Engineer: The target is an Hpt domain-containing protein from Pseudomonas: MLVSLMNEAREDGALLEQALASADAPLVMERLHRLVGSLAFVGGADLERHGEQLIAQVQVYGLVASTPQLHAFQRNLQVYITYLSRL

The starting nanobody is: EVQLVESGGGTVQPGGSLRLSCEVSGTTFNIFGTGWDRQAPGKQRELVATISTSGITLYADSVKGRFAISRDKDKNTVYLEMNNLKPEDTAVYYCDVEGEDPGGLVGVTSWGQGTQVTVSS

Predicted structure:
């Protein structure tokens, strides 16, 4: 179960990266919402909160202004996935 | 090439405190986070704590509330403050690095030589 959720999170992270590369704001928001939902199931409360704040930031400031923070979120997601794999 | 140098280990009584340091130097790859593992005699290496480059901290349940990981960007150093130490915390503590190498592989890629922490009365 945890391994399956981790694989889904890894895949969603890759899809978010692709959406960022295409500058598709609706798709970025869709992937980000999905990731936040997945994090709730695997107990990533701090990263979940970070993702929720990032969703709000993109809505207020737009995708371009938020891109550095979205990349930071993806790095944090990878750190979290690695953390889970080492428990 | 990344080099990790741990220091700060030692012997303390139960309830005592120690601060471990890990100086990170060198590298041409993208670092995502730095953390600590430990290995007690006869046991498998286990995660203790990790901190991302943006400051997100994550802890093993066994140390949560007692240990604090932090980072000093100016010194390229990661610290582990260990409080209320217990005999079961006795182990060699290793600093580790997570990142992406030039080939795009992501994961924990380097460990230091370790520093001994001993908690005994």
């Amino acid at each position: 179960m945890l391994v399956s959720l981790m694989n889904e999170a890894r895949e969603d992270g890759a899809l978010l990266e692709q959406a960022l590369a295409s500058a598709d704001a609706p798709l970025v928001m869709e992937r980000l919402h999905r990731l936040v939902g997945s994090l709730a199931f695997v107990g990533g409360a701090d990263l979940e909160r970070h993702g929720e704040q990032l969703i709000a930031q993109v809505q207020v400031y737009g995708l371009v202004a938020s891109t550095p923070q979205l990349h930071a979120f993806q790095r944090n997601l990878q750190v979290y996935i690695t953390y889970l794999s080492r428990l | 090439e990344v080099q990790l140098v741990e220091s700060g280990g030692g012997t303390v009584q139960p309830g005592g405190s120690l601060r471990l340091s890990c100086e990170v130097s060198g590298t041409t790859f993208n670092i995502f986070g730095t953390g600590w593992d430990r290995q007690a005699p006869g046991k498998q290496r286990e995660l203790v704590a990790t901190i991302s480059t943006s400051g997100i901290t994550l802890y093993a349940d066994s140390v949560k509330g007692r240990f604090a990981i932090s980072r000093d960007k100016d010194k390229n150093t990661v610290y582990l403050e260990m409080n209320n130490l217990k005999p079961e915390d006795t182990a060699v503590y290793y600093c580790d690095v997570e990142g992406e190498d030039p080939g795009g592989l992501v994961g924990v890629t380097s460990w230091g030589q370790g520093t001994q922490v001993t908690v005994s009365s």

Analyst: All structures and binding outcomes discussed here are computed predictions, not measurements.

Engineer: Numbering sequentially along each chain, what does Y59G in the binder's CDR2 do?

Analyst: It is predicted to weaken binding, so the starting design remains our reference. Y59 makes a backbone hydrogen bond to target Y83, while the mutant has no reliable pose. Glycine could still form that bond, so its flexibility or the lost ring may be unsettling the segment.

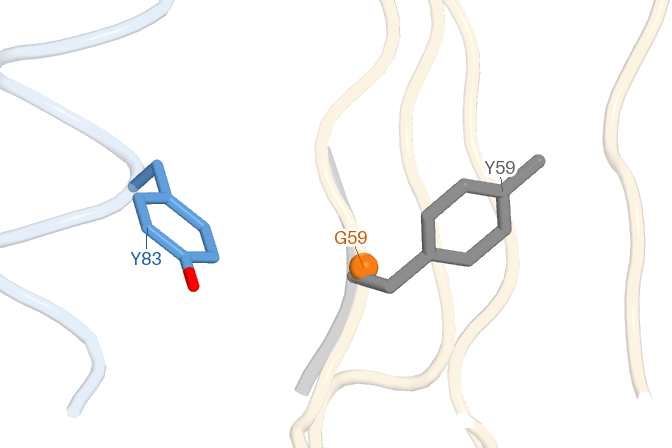
Y59G beside target Y83, with the old side chain in gray, the new in orange and target residues in blue. Throughout, dashed lines are the polar contacts of just the one model drawn; the text counts only contacts that most of the models share.

Engineer: What about E98P in CDR3?

Analyst: Predicted affinity decreases, and the reference stays. E98 rests against target V79 and T82 and hydrogen-bonds to T82. With proline, the binder's placement is uncertain, plausibly because proline lacks the polar group and constrains the backbone.

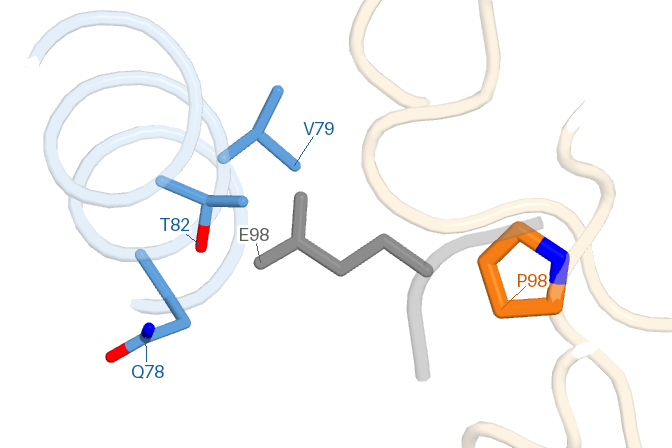
E98P overlaid on the earlier pose, with target Q78, V79 and T82.

Engineer: And L58F in CDR2?

Analyst: This variant is predicted to bind more tightly and becomes the reference. Leucine contacts target Y80 and Y83; phenylalanine keeps both and also reaches target L47 and V79. Binder I56 gains contact with target D46 too. The broad ring seems to fill this hydrophobic patch more completely.

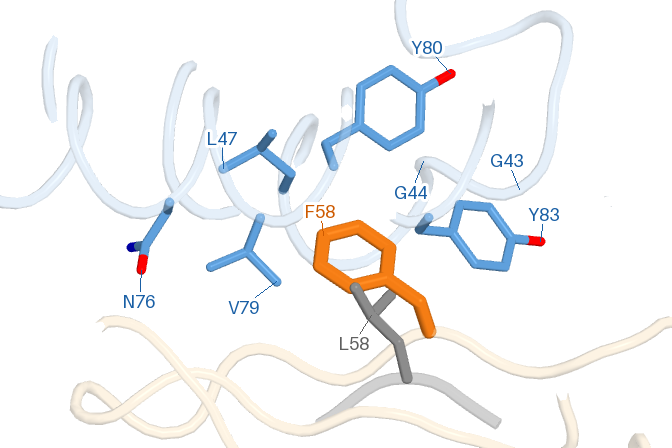
L58F among target L47, V79, Y80 and Y83.

Engineer: With F58 in place, how does Y59W fare?

Analyst: Predicted affinity increases, making L58F/Y59W the reference. Tryptophan keeps the same backbone hydrogen bond to target Y83, so the contacts don't explain the gain.

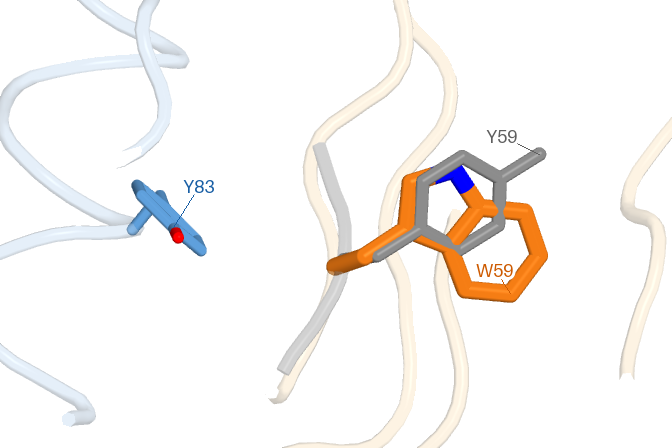
Y59W beside target Y83.

Engineer: The next step is T57I, also in CDR2.

Analyst: Predicted affinity is about the same, so T57 stays. Threonine makes both backbone and side-chain hydrogen bonds with target D46, which isoleucine only grazes. Binder V108 also loses contact with target R86. Those interactions apparently contribute little overall.

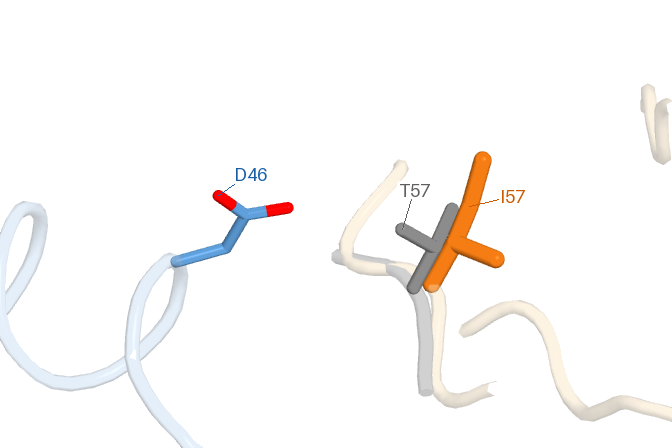
T57I beside target D46.

Engineer: What happens with F58I?

Analyst: It is predicted to bind much more weakly, and F58 is kept. The ring's contacts with target L47, V79, Y80 and Y83 give way to an uncertain pose. Since leucine supports an interface here in the starting design, isoleucine's branching near the backbone may matter alongside the loss of the ring.

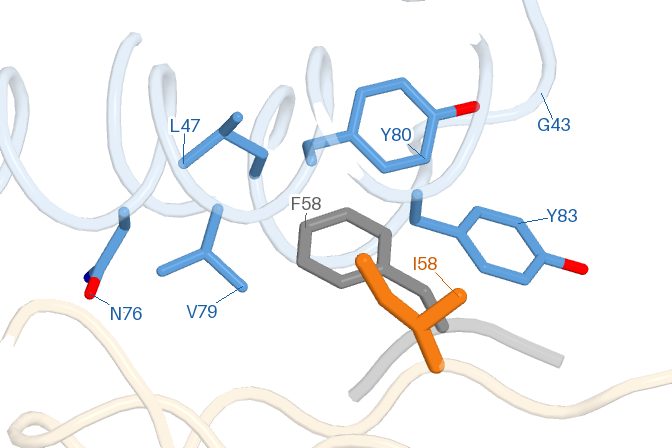
F58I among target L47, V79, Y80 and Y83.

Engineer: How about S52A in CDR2?

Analyst: The mutation is computed to be unfavorable and is dropped. Serine hydrogen-bonds to target N76, whereas alanine, lacking the hydroxyl, sits against target V79. Binder I56 also loses contact with target N76, binder T57 a hydrogen bond to target D46, and binder V108 its contact with target R86. The hydroxyl may help hold the loop in position.

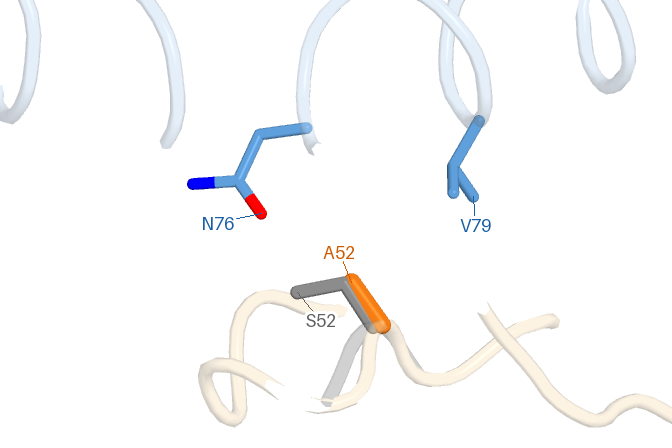
S52A with target N76 and V79.

Engineer: And I56H in the same loop?

Analyst: Predicted affinity decreases sharply, so the reference keeps I56. Isoleucine lies against target D46, L47, H50 and N76, and no dependable complex emerges with histidine. A flat, polar ring probably fits that space less well than a branched hydrocarbon.

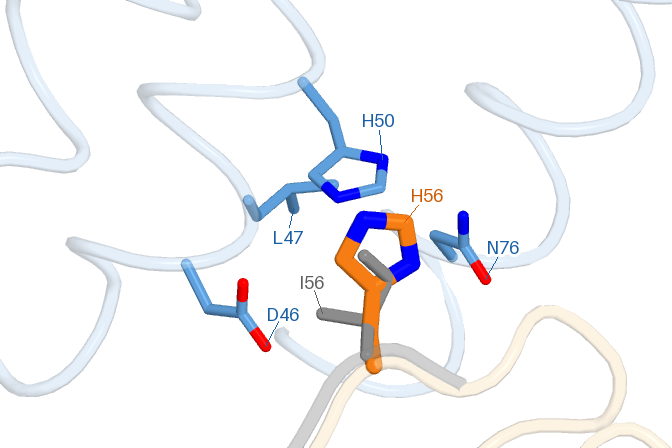
I56H overlaid on the earlier pose, with target D46, L47, H50 and N76.

Engineer: What does F58Y do?

Analyst: It is predicted to weaken binding greatly, and F58 stays. Tyrosine adds only a hydroxyl, yet the binder can no longer be placed reliably. Where phenylalanine nestles among target L47, V79, Y80 and Y83, that hydroxyl may lack room or a hydrogen-bonding partner.

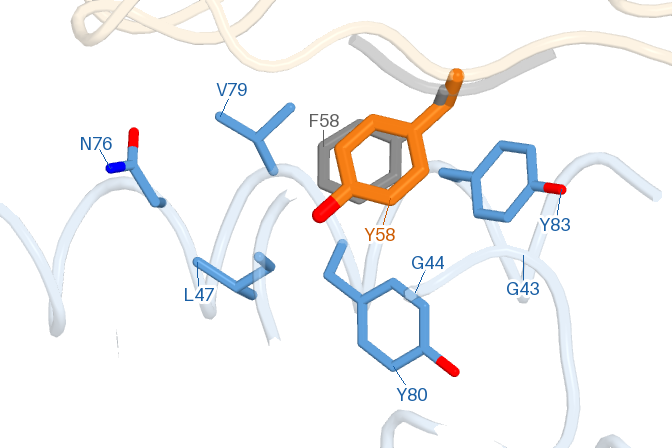
F58Y overlaid on the earlier pose, with target L47, V79, Y80 and Y83.

Engineer: Turning to CDR1, what about G33E?

Analyst: It is computed to be strongly unfavorable and is not kept. Glycine just brushes target V79, and the glutamate variant has no well-defined pose. A long, charged side chain may be crowded and poorly solvated beside that valine.

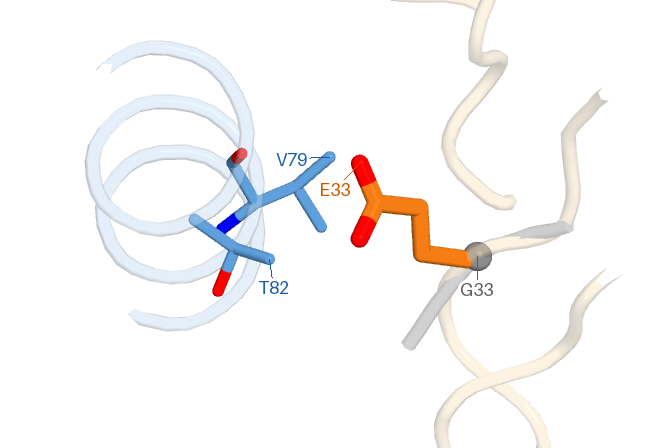
G33E overlaid on the earlier pose, with target V79 and T82.

Engineer: And F32W next door?

Analyst: Predicted affinity hardly changes, so the reference stands. Both rings lean on target R75 and Q78, and the larger one finds no new partner.

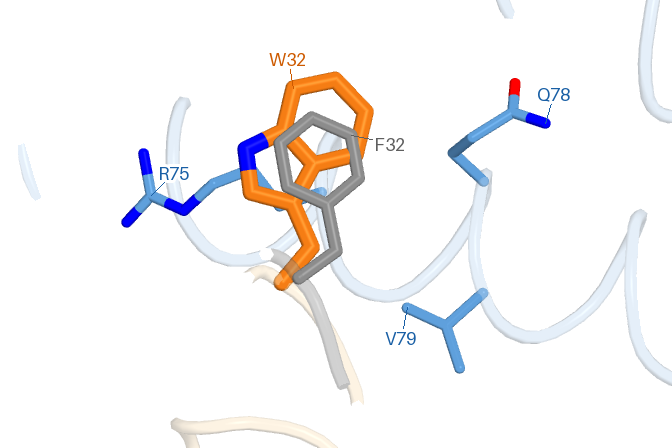
F32W with target R75, Q78 and V79.

Engineer: How does D96T in CDR3 compare?

Analyst: It is computed to be roughly neutral, and D96 stays. Aspartate forms a salt bridge with target R86, while threonine makes no consistent target contact. Binder D37 also pairs with that arginine, which may make the lost bridge dispensable.

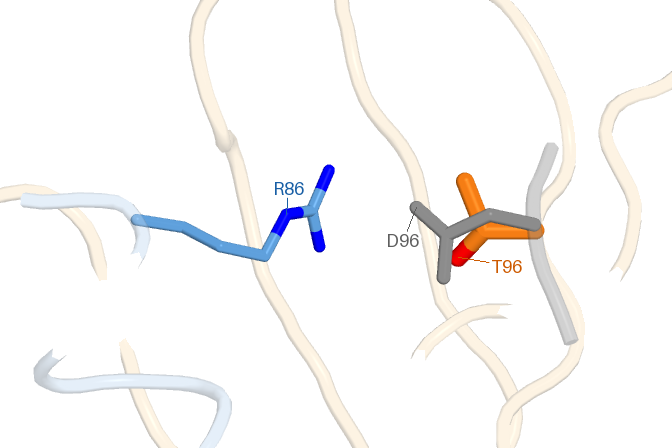
D96T near target R86.

Engineer: The next step is F32L.

Analyst: That is predicted to strengthen binding, and the reference becomes F32L/L58F/Y59W. Phenylalanine touches target R75 and Q78; leucine keeps only R75, while binder L105 in CDR3 now meets Q78. The smaller side chain may let CDR3 settle differently against that helix.

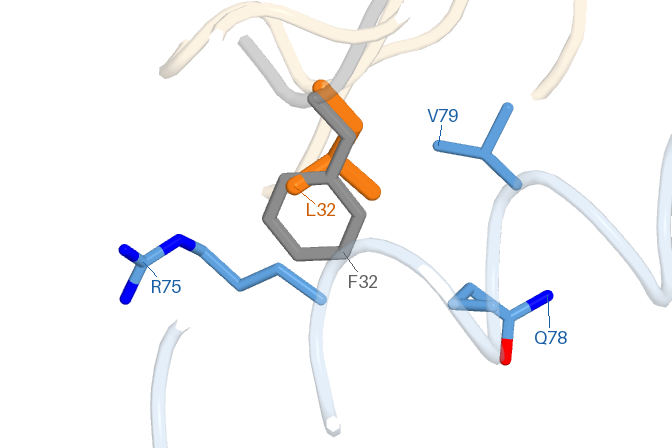
F32L with target R75, Q78 and V79.

Engineer: What does E98W do on that background?

Analyst: The variant is predicted to bind far more weakly, so E98 is retained. In the reference, glutamate touches and hydrogen-bonds to target T82; with tryptophan, the pose is unreliable. Bulk may contribute, but proline and tryptophan both remove the carboxylate, suggesting that the polar contact matters.

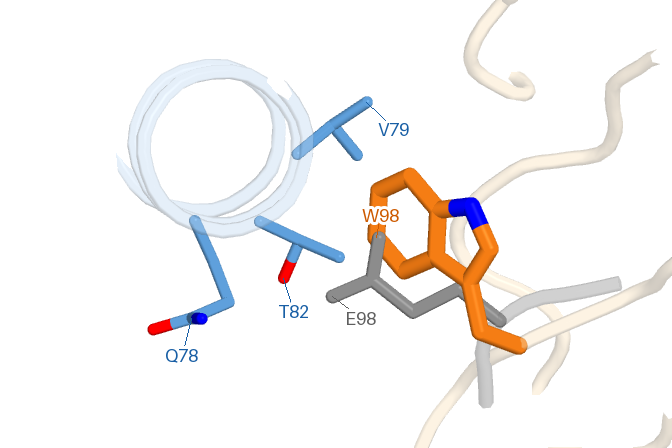
E98W overlaid on the earlier pose, with target Q78, V79 and T82.

Engineer: What about G55D in CDR2?

Analyst: Predicted affinity is essentially unchanged, and G55 stays. Either residue only skims target D46. Elsewhere, binder T50 gains a hydrogen bond to target R86, and binder E98 and V106 pick up target V79 and Q78, respectively. Meanwhile, binder S54 loses its hydrogen bond to target N76, and binder L105 leaves target Q78. These shifts may cancel out.

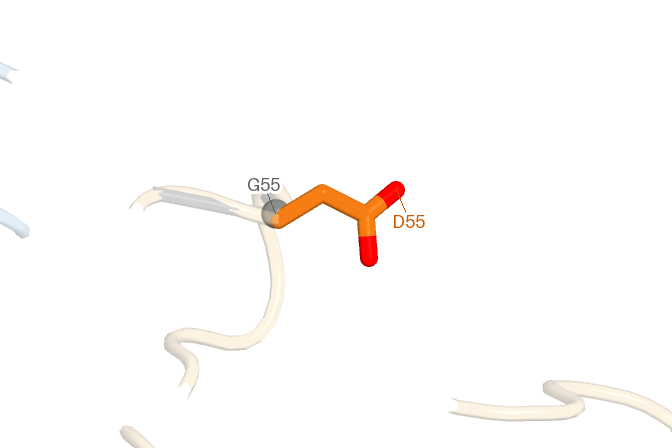
G55D, with no target residue near enough to be drawn.

Engineer: And G33W in CDR1?

Analyst: Predicted affinity decreases steeply, leaving the reference as it is. Glycine lies just within reach of target V79, and tryptophan yields no trustworthy pose. Because charged and aromatic replacements fare alike, limited space or a need for glycine's backbone geometry seems likelier than charge alone.

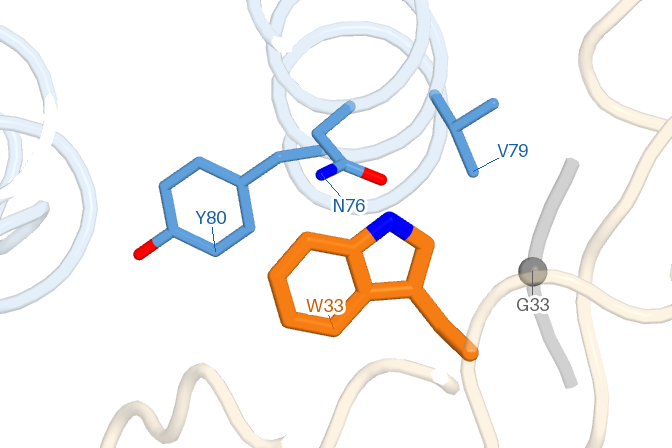
G33W with target N76, V79 and Y80.

Engineer: Which design is best overall?

Analyst: F32L/L58F/Y59W, which has a confidently modelled interface and is predicted to bind much more tightly than the start. Its sequence is: EVQLVESGGGTVQPGGSLRLSCEVSGTTFNILGTGWDRQAPGKQRELVATISTSGITFWADSVKGRFAISRDKDKNTVYLEMNNLKPEDTAVYYCDVEGEDPGGLVGVTSWGQGTQVTVSS

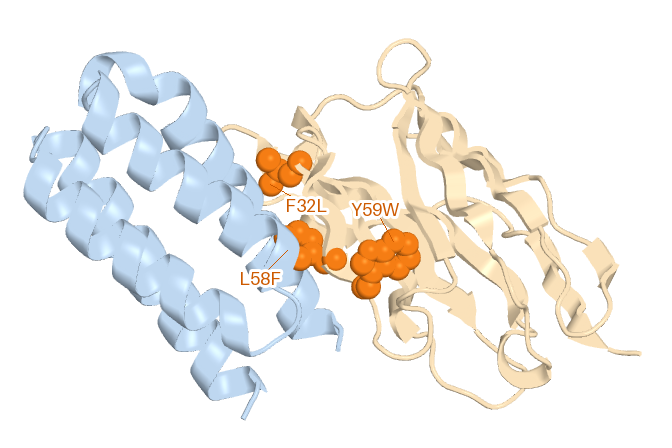
The whole final complex, with the target in pale blue, the binder in pale orange and the F32L/L58F/Y59W side chains as orange spheres.

Engineer: So what does this target want from a binder?

Analyst: The predictions favor a CDR2 that fits closely against the target's helices. That means phenylalanine at binder position 58 for the patch of target L47, V79, Y80 and Y83, aliphatic isoleucine at 56, and a serine hydroxyl at 52 for target N76. They also favor a large aromatic at binder position 59, tryptophan over tyrosine, though the reason is unclear.

Elsewhere on the binder, they prefer leucine over an aromatic at 32 against target R75, glycine at 33, and glutamate at 98 to hydrogen-bond with target T82. In the binder's framework, D37 pairs with target R86 and L47 rests on target Y83 and R86, though no mutation tests their importance. The binder tolerates G55D, T57I and D96T individually, without predicted gain.

The changes to avoid are long or bulky side chains at 33, alanine at 52, histidine at 56, isoleucine or tyrosine at 58, glycine at 59, and proline or tryptophan at 98.